Scientist: The binder covers a mostly helical surface of an archaeal ADP-dependent (S)-NAD(P)H-hydrate dehydratase, where leucines and prolines lie among charged side chains.

The target is: MARKTLTTALVKKFIPSRKSKSRKGENGIVLVVGGSYIYHGAPILSSIAALRSGTDLVYTSVPKINVASTRSVSPNLIVIPLVDQKLTRGAVNKLLGALPRKLDSATIGMGLAIQEKNALLHLVKSLLDRDVRLSLDASALIPEVLPLLANKNVVVTPHAGEFKRLFGQVPSNSKNERIKLVEEKAKEFGITVLLKGSTDIISNGSTTYLYEKKIPAMTVGGTGDVLSGLVAGLLSKNRKPLESAAAAAFINGLAGKVVQKKLGLHMTSMDLLPEISTVMKPFDKIM

The starting minibinder, our first template, is: MIRSFNGGRYYFVEAKSSIDKKKLYKYFLKKMREKGFKDSDFDKPFFFQDDDDSKSYLFVRRRKR

This is the structural model for those sequences.
């Protein structure tokens, strides 16, 4: 098991070059599925983070009740309504029919209320069958989904409570044991696991990346939603889930450091969004 | 075929969609009895059917003690 601390030099290898003559849509098309009456902002944060990661197009799918508020935030979001407030199989069928023919990656779960577990499984399976790379977060992190994810190009981004819900085990307070547990679960299912915490642990069961953030200001709500968008944005351009997840964690932390320097302990997760561009610019490579 | 995950805490069965849900669960329970389990060792099953009706899936969690 290889364990490495993330560095700028490593992350540069994870962010692909852009072709000087690439066409619209060639640098990532991302789907974001999330939101509920109360947690309307989560998919907005993810969607804007995905755009700021250098993604060409982002489709944002939210319950119909949230469509107007989502559209009002940015003209750069392409909004597809979910017909029900909570995710249902019927809403998933209509979403699948409205998707663009080309779709590179998706992130599912931030702020999402799920009425029917089988609606989530239907969405996940349908996207994987289309060779869409997935990031699952929040309410999408249920154990019933794991067999569908096995050995697929998938990232799961649990915090400690979600890790327990998904895998049935509480992450240890011992850093070494915590890392071992993440590695074991990633290997068991053949997926990439990003366990969020003061040290982010990113593993596919063979290689593990570690990132100690040391950013007290980032305890605010929504930083996980920003991370989910970054994961999906990078997945749309890099087919390797481990590299994409590791780069996303690193970029999220770099943005957080910039914001903390500027605003101290008084940031919101919205403040991270423009700084993604700031911290990613030095990684740009044009071929 | 019955696959176990998470140290035997849950089980997954994939089958053709033509197989009745009740038959699939009975098959699961029969195979688990052969391995020494009791039916009461398992929580309520969860069923999922593919979008094109080609496959059915059974997910069963082992009851906590």
């Amino acid at each position: 098991m290889a364990r490495k601390t993330l560095t700028t030099a490593l992350v540069k290898k994870f962010i692909p070059s852009r072709k000087s003559k690439s066409r619209k849509g060639e640098n990532g098309i991302v789907l974001v599925v999330g939101g509920s009456y109360i947690y309307h902002g989560a998919p907005i944060l993810s969607s804007i983070a995905a755009l700021r990661s250098g993604t060409d197009l982002v489709y944002t799918s939210v319950p119909k009740i949230n469509v107007a508020s989502t559209r009002s935030v940015s003209p750069n979001l392409i909004v597809i309504p979910l017909v029900d407030q909570k995710l249902t199989r019927g809403a998933v069928n209509k979403l699948l029919g409205a998707l663009p023919r080309k779709l590179d990656s998706a992130t599912i779960g931030m702020g999402l209320a799920i009425q029917e577990k089988n609606a989530l499984l239907h969405l996940v399976k349908s996207l994987l069958d289309r060779d869409v790379r997935l990031s699952l977060d929040a309410s999408a992190l249920i154990p019933e989904v794991l067999p569908l994810l096995a050995n697929k190009n998938v990232v799961v981004t649990p915090h400690a409570g979600e890790f327990k819900r998904l895998f049935g085990q509480v992450p240890s307070n011992s850093k070494n044991e915590r890392i071992k547990l993440v590695e074991e679960k990633a290997k068991e299912f053949g997926i990439t696991v990003l366990l969020k915490g003061s040290t982010d642990i990113i593993s596919n069961g063979s290689t593990t990346y570690l990132y100690e953030k040391k950013i007290p200001a980032m305890t605010v709500g929504g930083t996980g939603d920003v991370l989910s968008g970054l994961v999906a944005g990078l997945l749309s351009k890099n087919r390797k889930p481990l590299e994409s997840a590791a780069a996303a964690a690193f970029i999220n932390g770099l943005a957080g450091k910039v914001v903390q320097k500027k605003l101290g302990l008084h940031m919101t997760s919205m403040d991270l969004l423009p700084e993604i561009s700031t911290v990613m610019k030095p990684f740009d490579k044009i071929m | 075929m019955i696959r176990s995950f998470n140290g035997g805490r849950y089980y997954f069965v994939e089958a053709k969609s033509s197989i009745d849900k009740k038959k699939l669960y009975k098959y699961f329970l029969k195979k688990m009895r052969e391995k020494g389990f009791k039916d009461s060792d398992f929580d309520k099953p969860f069923f999922f059917q593919d979008d094109d009706d080609s496959k059915s899936y059974l997910f069963v969690r082992r009851r906590k003690r």

Colleague: Every structure and outcome here is computed, and nothing is measured. Each round is compared with the template, the best design so far.

Scientist: Binder Phe5, on the first strand, rests on target Pro147 and Phe189. Before I order Phe5→Tyr, does it hurt binding?

Colleague: No, it is predicted to help, and it becomes the template. Tyr5 keeps both contacts, adds target Pro143 and Leu146, and hydrogen-bonds to the Pro143 backbone. The hydroxyl probably anchors the ring without sacrificing nonpolar packing.

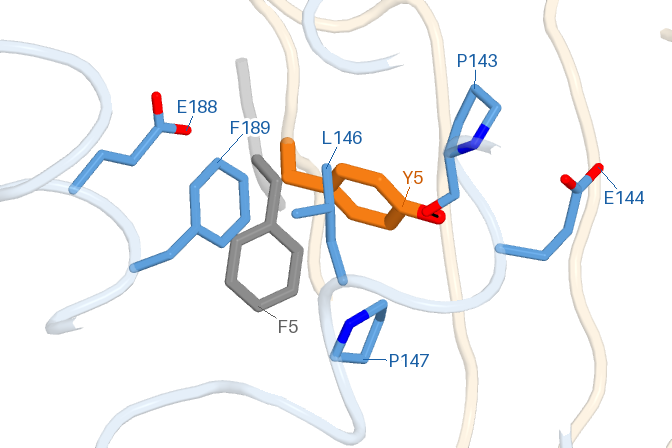
Phe5→Tyr near target Pro143, Leu146, Pro147 and Phe189, with the old side chain gray, the new orange and the target blue. Here and below, any dashes link polar atoms that lie close in one sampled model; the discussion ignores those that don't recur across predictions.

Scientist: Second-strand Phe12 touches target Pro147; third-strand Phe48 touches target Asn118, Leu121, His122 and Lys125. What is expected of Phe12→Trp + Phe48→Leu?

Colleague: Binding is predicted to weaken, so the template stays. Trp12 gains no partner, Leu48 trades target Asn118 for Leu148, and binder Gln49 loses its backbone hydrogen bond to target Arg89. Either substitution could be responsible.

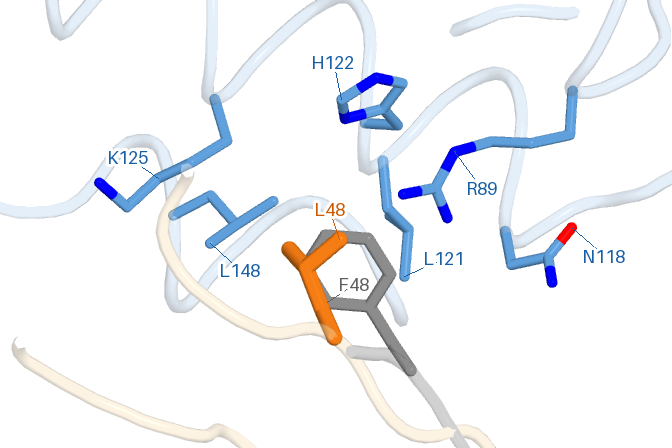
Phe48→Leu beside target Asn118, Leu121, His122 and Lys125.

Scientist: Third-strand Phe46 lies against target Lys117, Asn118, Leu121 and Glu144. How does Phe46→Leu rank?

Colleague: Above the template in the prediction, so it carries forward. Leu46 keeps only Lys117 and Glu144, but binder Phe47 gains a backbone hydrogen bond to target Asn118, and binder Phe12 and Phe48 reach target Leu148. The smaller side chain may let the sheet settle closer.

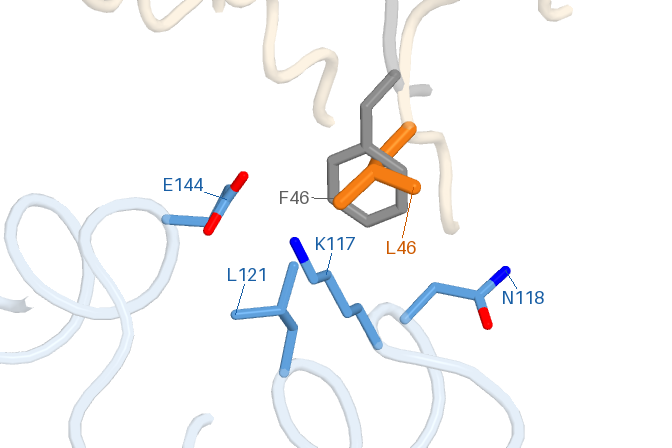
Phe46→Leu among target Lys117, Asn118, Leu121 and Glu144.

Scientist: Phe12 now touches target Pro147 and Leu148, loop residue Asp50 has no steady partner, and fourth-strand Tyr57 meets target Lys125. Does Phe12→Val + Asp50→His + Tyr57→Asn gain or lose affinity?

Colleague: It is predicted to lose heavily, with no reliable pose. Removing two rings may strip away packing, though the substitutions can't be separated.

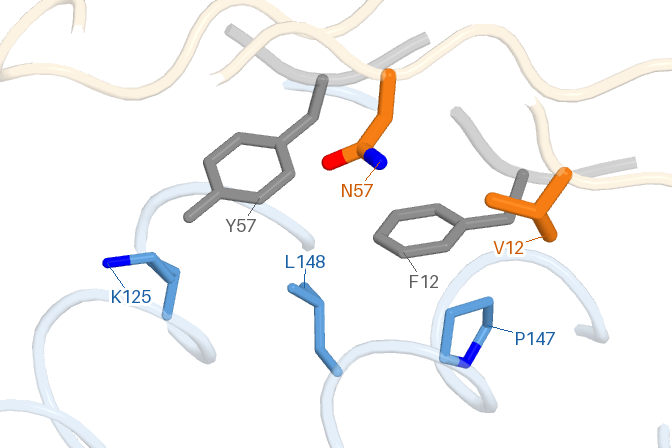
Phe12→Val and Tyr57→Asn near target Lys125, Pro147 and Leu148.

Scientist: Would Tyr57→Trp alone, at that contact with target Lys125, hurt binding?

Colleague: Yes, predicted binding suffers badly, and the binder's placement becomes uncertain. The larger ring may not fit, or the hydroxyl may matter.

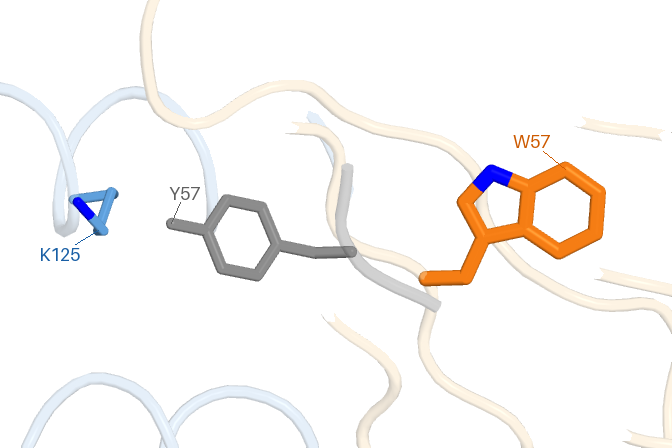
Tyr57→Trp by target Lys125, overlaid on the template's pose.

Scientist: Fourth-strand Phe59 sits on target Leu121, Glu144, Pro147 and Leu148. What is the forecast for Tyr57→Trp + Phe59→Trp?

Colleague: Predicted binding is much impaired, without a convincing complex. Trp57 does that by itself, so we learn little about Trp59.

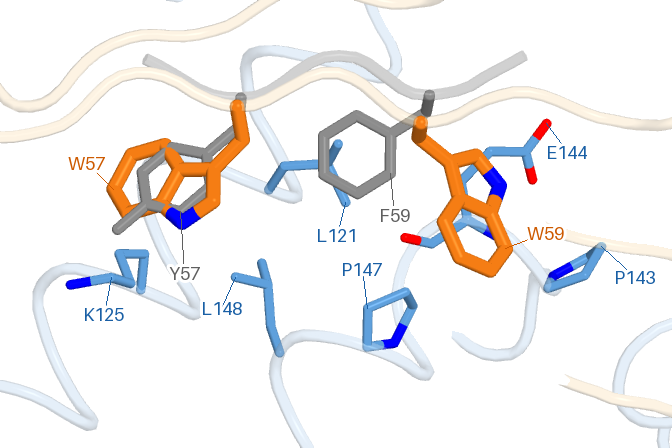
Tyr57→Trp and Phe59→Trp near target Leu121, Lys125, Glu144 and Leu148.

Scientist: Tyr5 holds the target's Pro143 backbone, and Tyr57 and Phe59 keep the contacts we described. Where does Tyr5→Phe + Tyr57→Asn + Phe59→Trp rank?

Colleague: Far below the template, with no dependable predicted pose. It gives up the helpful Tyr5 hydroxyl and the ring at 57, and both losses could contribute.

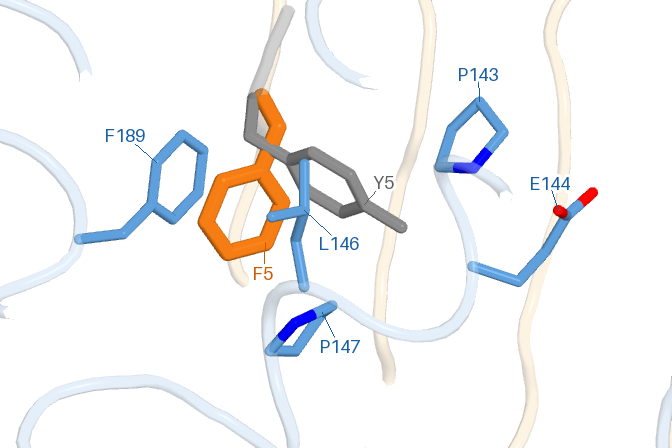
Tyr5→Phe near target Pro143, Leu146 and Phe189, overlaid on the template's pose.

Scientist: Phe48 contacts target Leu121, His122, Lys125 and Leu148. Does Phe48→Tyr gain or lose affinity?

Colleague: Neither; predicted affinity is about unchanged, and the template stays. Tyr48 hydrogen-bonds to His122 and reaches target Arg89, but binder residues 12, 48 and 59 all leave Leu148. Gains and losses may cancel.

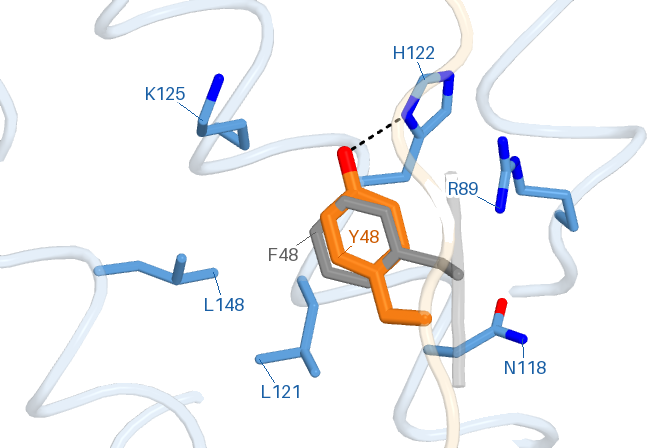
Phe48→Tyr beside target Arg89, Leu121, His122 and Lys125.

Scientist: Loop residue Asp51 hydrogen-bonds to target His122 and Ser126. Would ordering Asp51→Glu cost us binding?

Colleague: Yes, predicted binding suffers. Glu51 finds no steady partner, and binder Phe12 and Phe48 lose target Leu148. With the charge unchanged, the extra length is the likely problem.

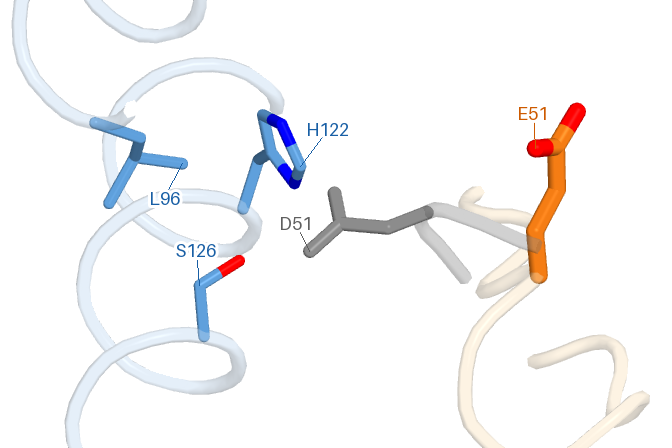
Asp51→Glu near target His122 and Ser126.

Scientist: Phe48 and Phe59 both touch target Leu121 and Leu148, while loop residue Lys55 has no lasting contact. What do you expect from Phe48→Tyr + Lys55→Glu + Phe59→Trp?

Colleague: Binding is expected to improve, and all three enter the template. Tyr48 hydrogen-bonds to target His122, Glu55 forms a salt bridge with target Lys125, and Trp59 hydrogen-bonds to the target's Glu144 backbone. Binder Asp51 switches to target Arg89 and Asn93. Since Tyr48 alone was neutral, the new charge pair or indole bond may matter, but neither is isolated.

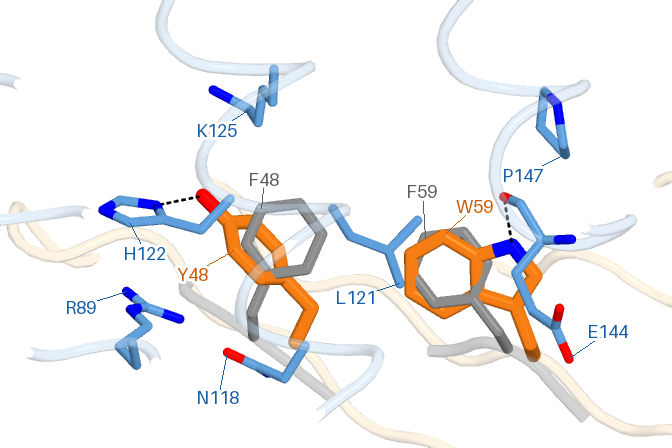
Phe48→Tyr and Phe59→Trp near target Arg89, His122, Lys125 and Glu144.

Scientist: Loop residue Asn6 bonds to the target's Leu166 backbone and touches Phe167. Second-strand Tyr10 rests on target Pro143, and Asp50 now pairs with target Lys125. How does Asn6→Ser + Tyr10→Leu + Asp50→Ser rank?

Colleague: Far lower in the prediction. Leu10 keeps Pro143, but both serines merely graze the target, and binder Tyr5 loses Pro143 and Leu146. The shorter side chains may loosen several anchors together.

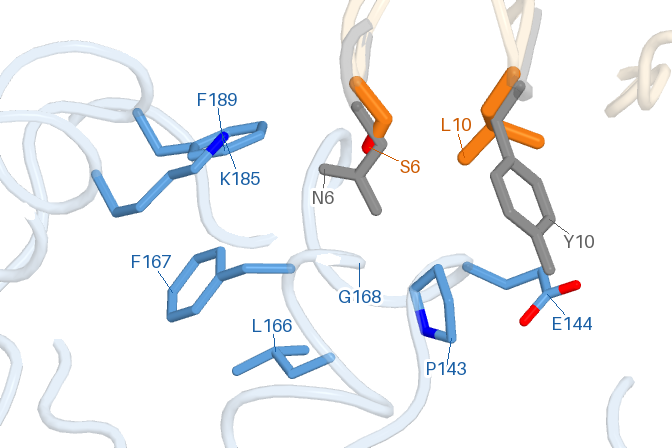
Asn6→Ser and Tyr10→Leu near target Pro143, Leu166 and Phe167.

Scientist: First-strand Arg3 only brushes target Pro147. Does Arg3→Glu gain or lose affinity?

Colleague: The computed loss is large, and no clear pose emerges. So faint a contact doesn't explain it.

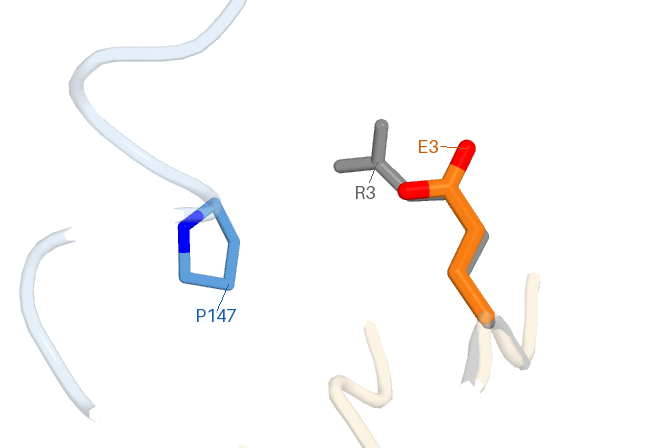
Arg3→Glu near target Pro147, overlaid on the template's pose.

Scientist: Asn6 holds target Leu166, Phe12 touches target Pro147, and third-strand Gln49 bonds through its backbone to target Arg89. Does Asn6→Asp + Phe12→Met + Gln49→Met hurt?

Colleague: Yes, severely in the model, which can't place the binder with confidence. Aspartate cannot donate asparagine's side-chain hydrogen bond, one possible cause among three substitutions.

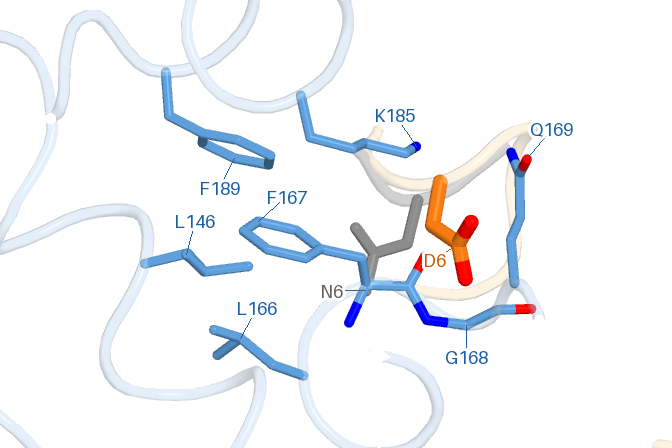
Asn6→Asp near target Leu166, Phe167 and Lys185.

Scientist: Phe12 meets target Pro147, Tyr57 covers target Lys125 and Leu148, and Trp59 bonds to target Glu144. What is the outlook for Phe12→Tyr + Tyr57→Phe + Trp59→Phe?

Colleague: Predicted binding drops sharply, with the pose unresolved. Phe59 cannot make the indole's hydrogen bond, but earlier templates manage with phenylalanine there, so the hydroxyl changes at 12 and 57 are also suspects.

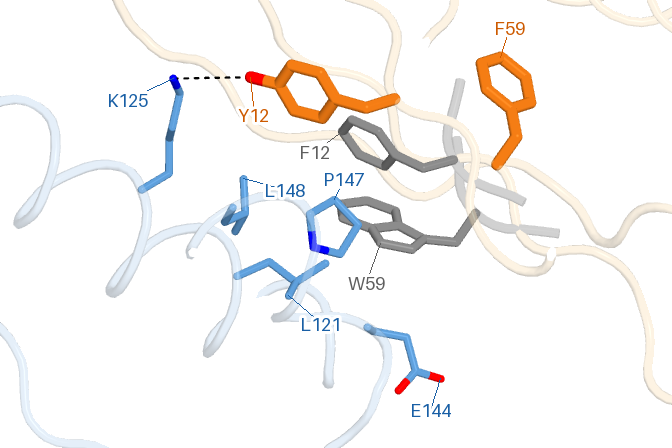
Phe12→Tyr and Trp59→Phe near target Leu121, Glu144, Pro147 and Leu148.

Scientist: Tyr5 and Tyr10 share target Pro143, while Asp51 engages target Arg89 and Asn93. Where does Tyr5→Trp + Tyr10→His + Asp51→Glu fall?

Colleague: Far beneath the template, with no trustworthy predicted arrangement. Trp5 lacks the anchoring hydroxyl and Glu51 was unfavorable earlier, but the blame can't be divided.

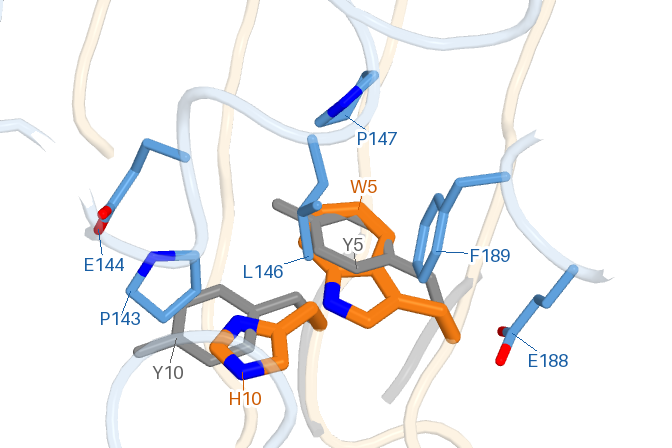
Tyr5→Trp and Tyr10→His near target Pro143, Pro147 and Phe189, overlaid on the template's pose.

Scientist: Tyr48, Asp51 and Trp59 hydrogen-bond to target His122, Asn93 and Glu144, respectively. Does Tyr48→Ser + Asp51→Thr + Trp59→Tyr gain or lose affinity?

Colleague: It is expected to lose a great deal. Ser48 and Thr51 hardly reach the target, and Tyr59 keeps target Leu121 and Glu144 but loses Leu148 and the backbone bond. These smaller residues probably leave the interface underfilled.

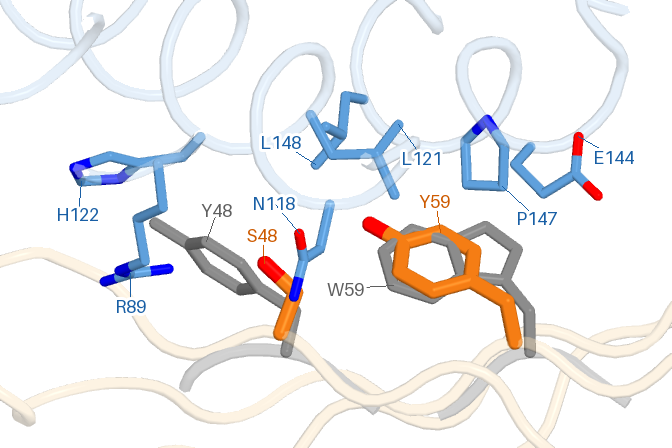
Tyr48→Ser and Trp59→Tyr near target Leu121, His122, Glu144 and Leu148.

Scientist: Asp51 has its salt bridge to target Arg89 and its bond to Asn93; Asp53, in the same loop, has no steady partner. Before I order Asp51→Asn + Asp53→Ala, does it hurt?

Colleague: No, it is predicted to help, and both carry forward. Asn51 hydrogen-bonds to both Arg89 and Asn93, Ala53 makes no steady contact, and binder Asp50 loses its salt bridge to target Lys125. Less crowded negative charge in the loop might help, but the contacts don't settle it.

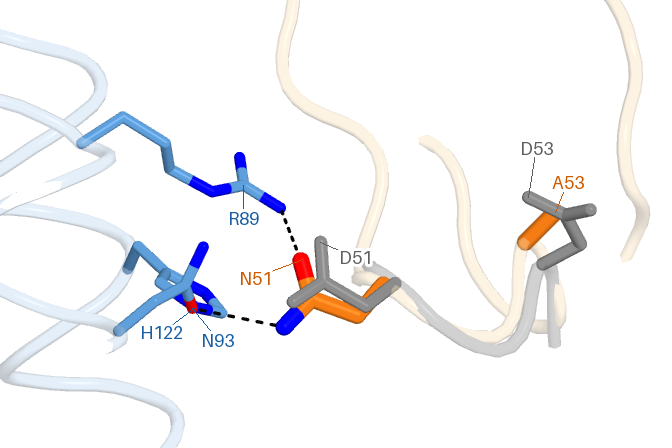
Asp51→Asn and Asp53→Ala near target Arg89, Asn93 and His122.

Scientist: Which design is best overall?

Colleague: This last one, predicted to bind far better than the start. It carries Phe5→Tyr + Phe46→Leu + Phe48→Tyr + Asp51→Asn + Asp53→Ala + Lys55→Glu + Phe59→Trp.

Its sequence is: MIRSYNGGRYYFVEAKSSIDKKKLYKYFLKKMREKGFKDSDFDKPLFYQDNDASESYLWVRRRKR

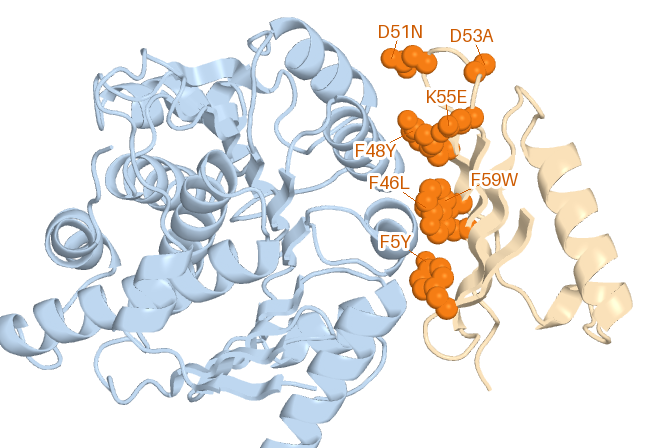
The final complex, with the target pale blue, the binder pale orange and side chains that differ from the start as orange spheres.

Scientist: So what does this target want from a binder?

Colleague: The predictions favor a sheet of nonpolar side chains secured by hydrogen bonds. The clearest gains are tyrosine at binder position 5, bonding to the target's Pro143 backbone, and leucine at 46, against target Lys117 and Glu144. Binder Tyr10 and Phe12 cover the two target prolines, Tyr57 covers target Lys125 and Leu148, and Asn6 holds the target's Leu166 backbone.

Supported only in combinations are binder Tyr48 at target His122, Trp59 at Glu144, Glu55 opposite Lys125, and Asn51 at Arg89 and Asn93, accompanied by Ala53. The predictions argue against binder Trp57, Glu51 and Glu3, each unfavorable alone, and against shrinking several contact residues at once.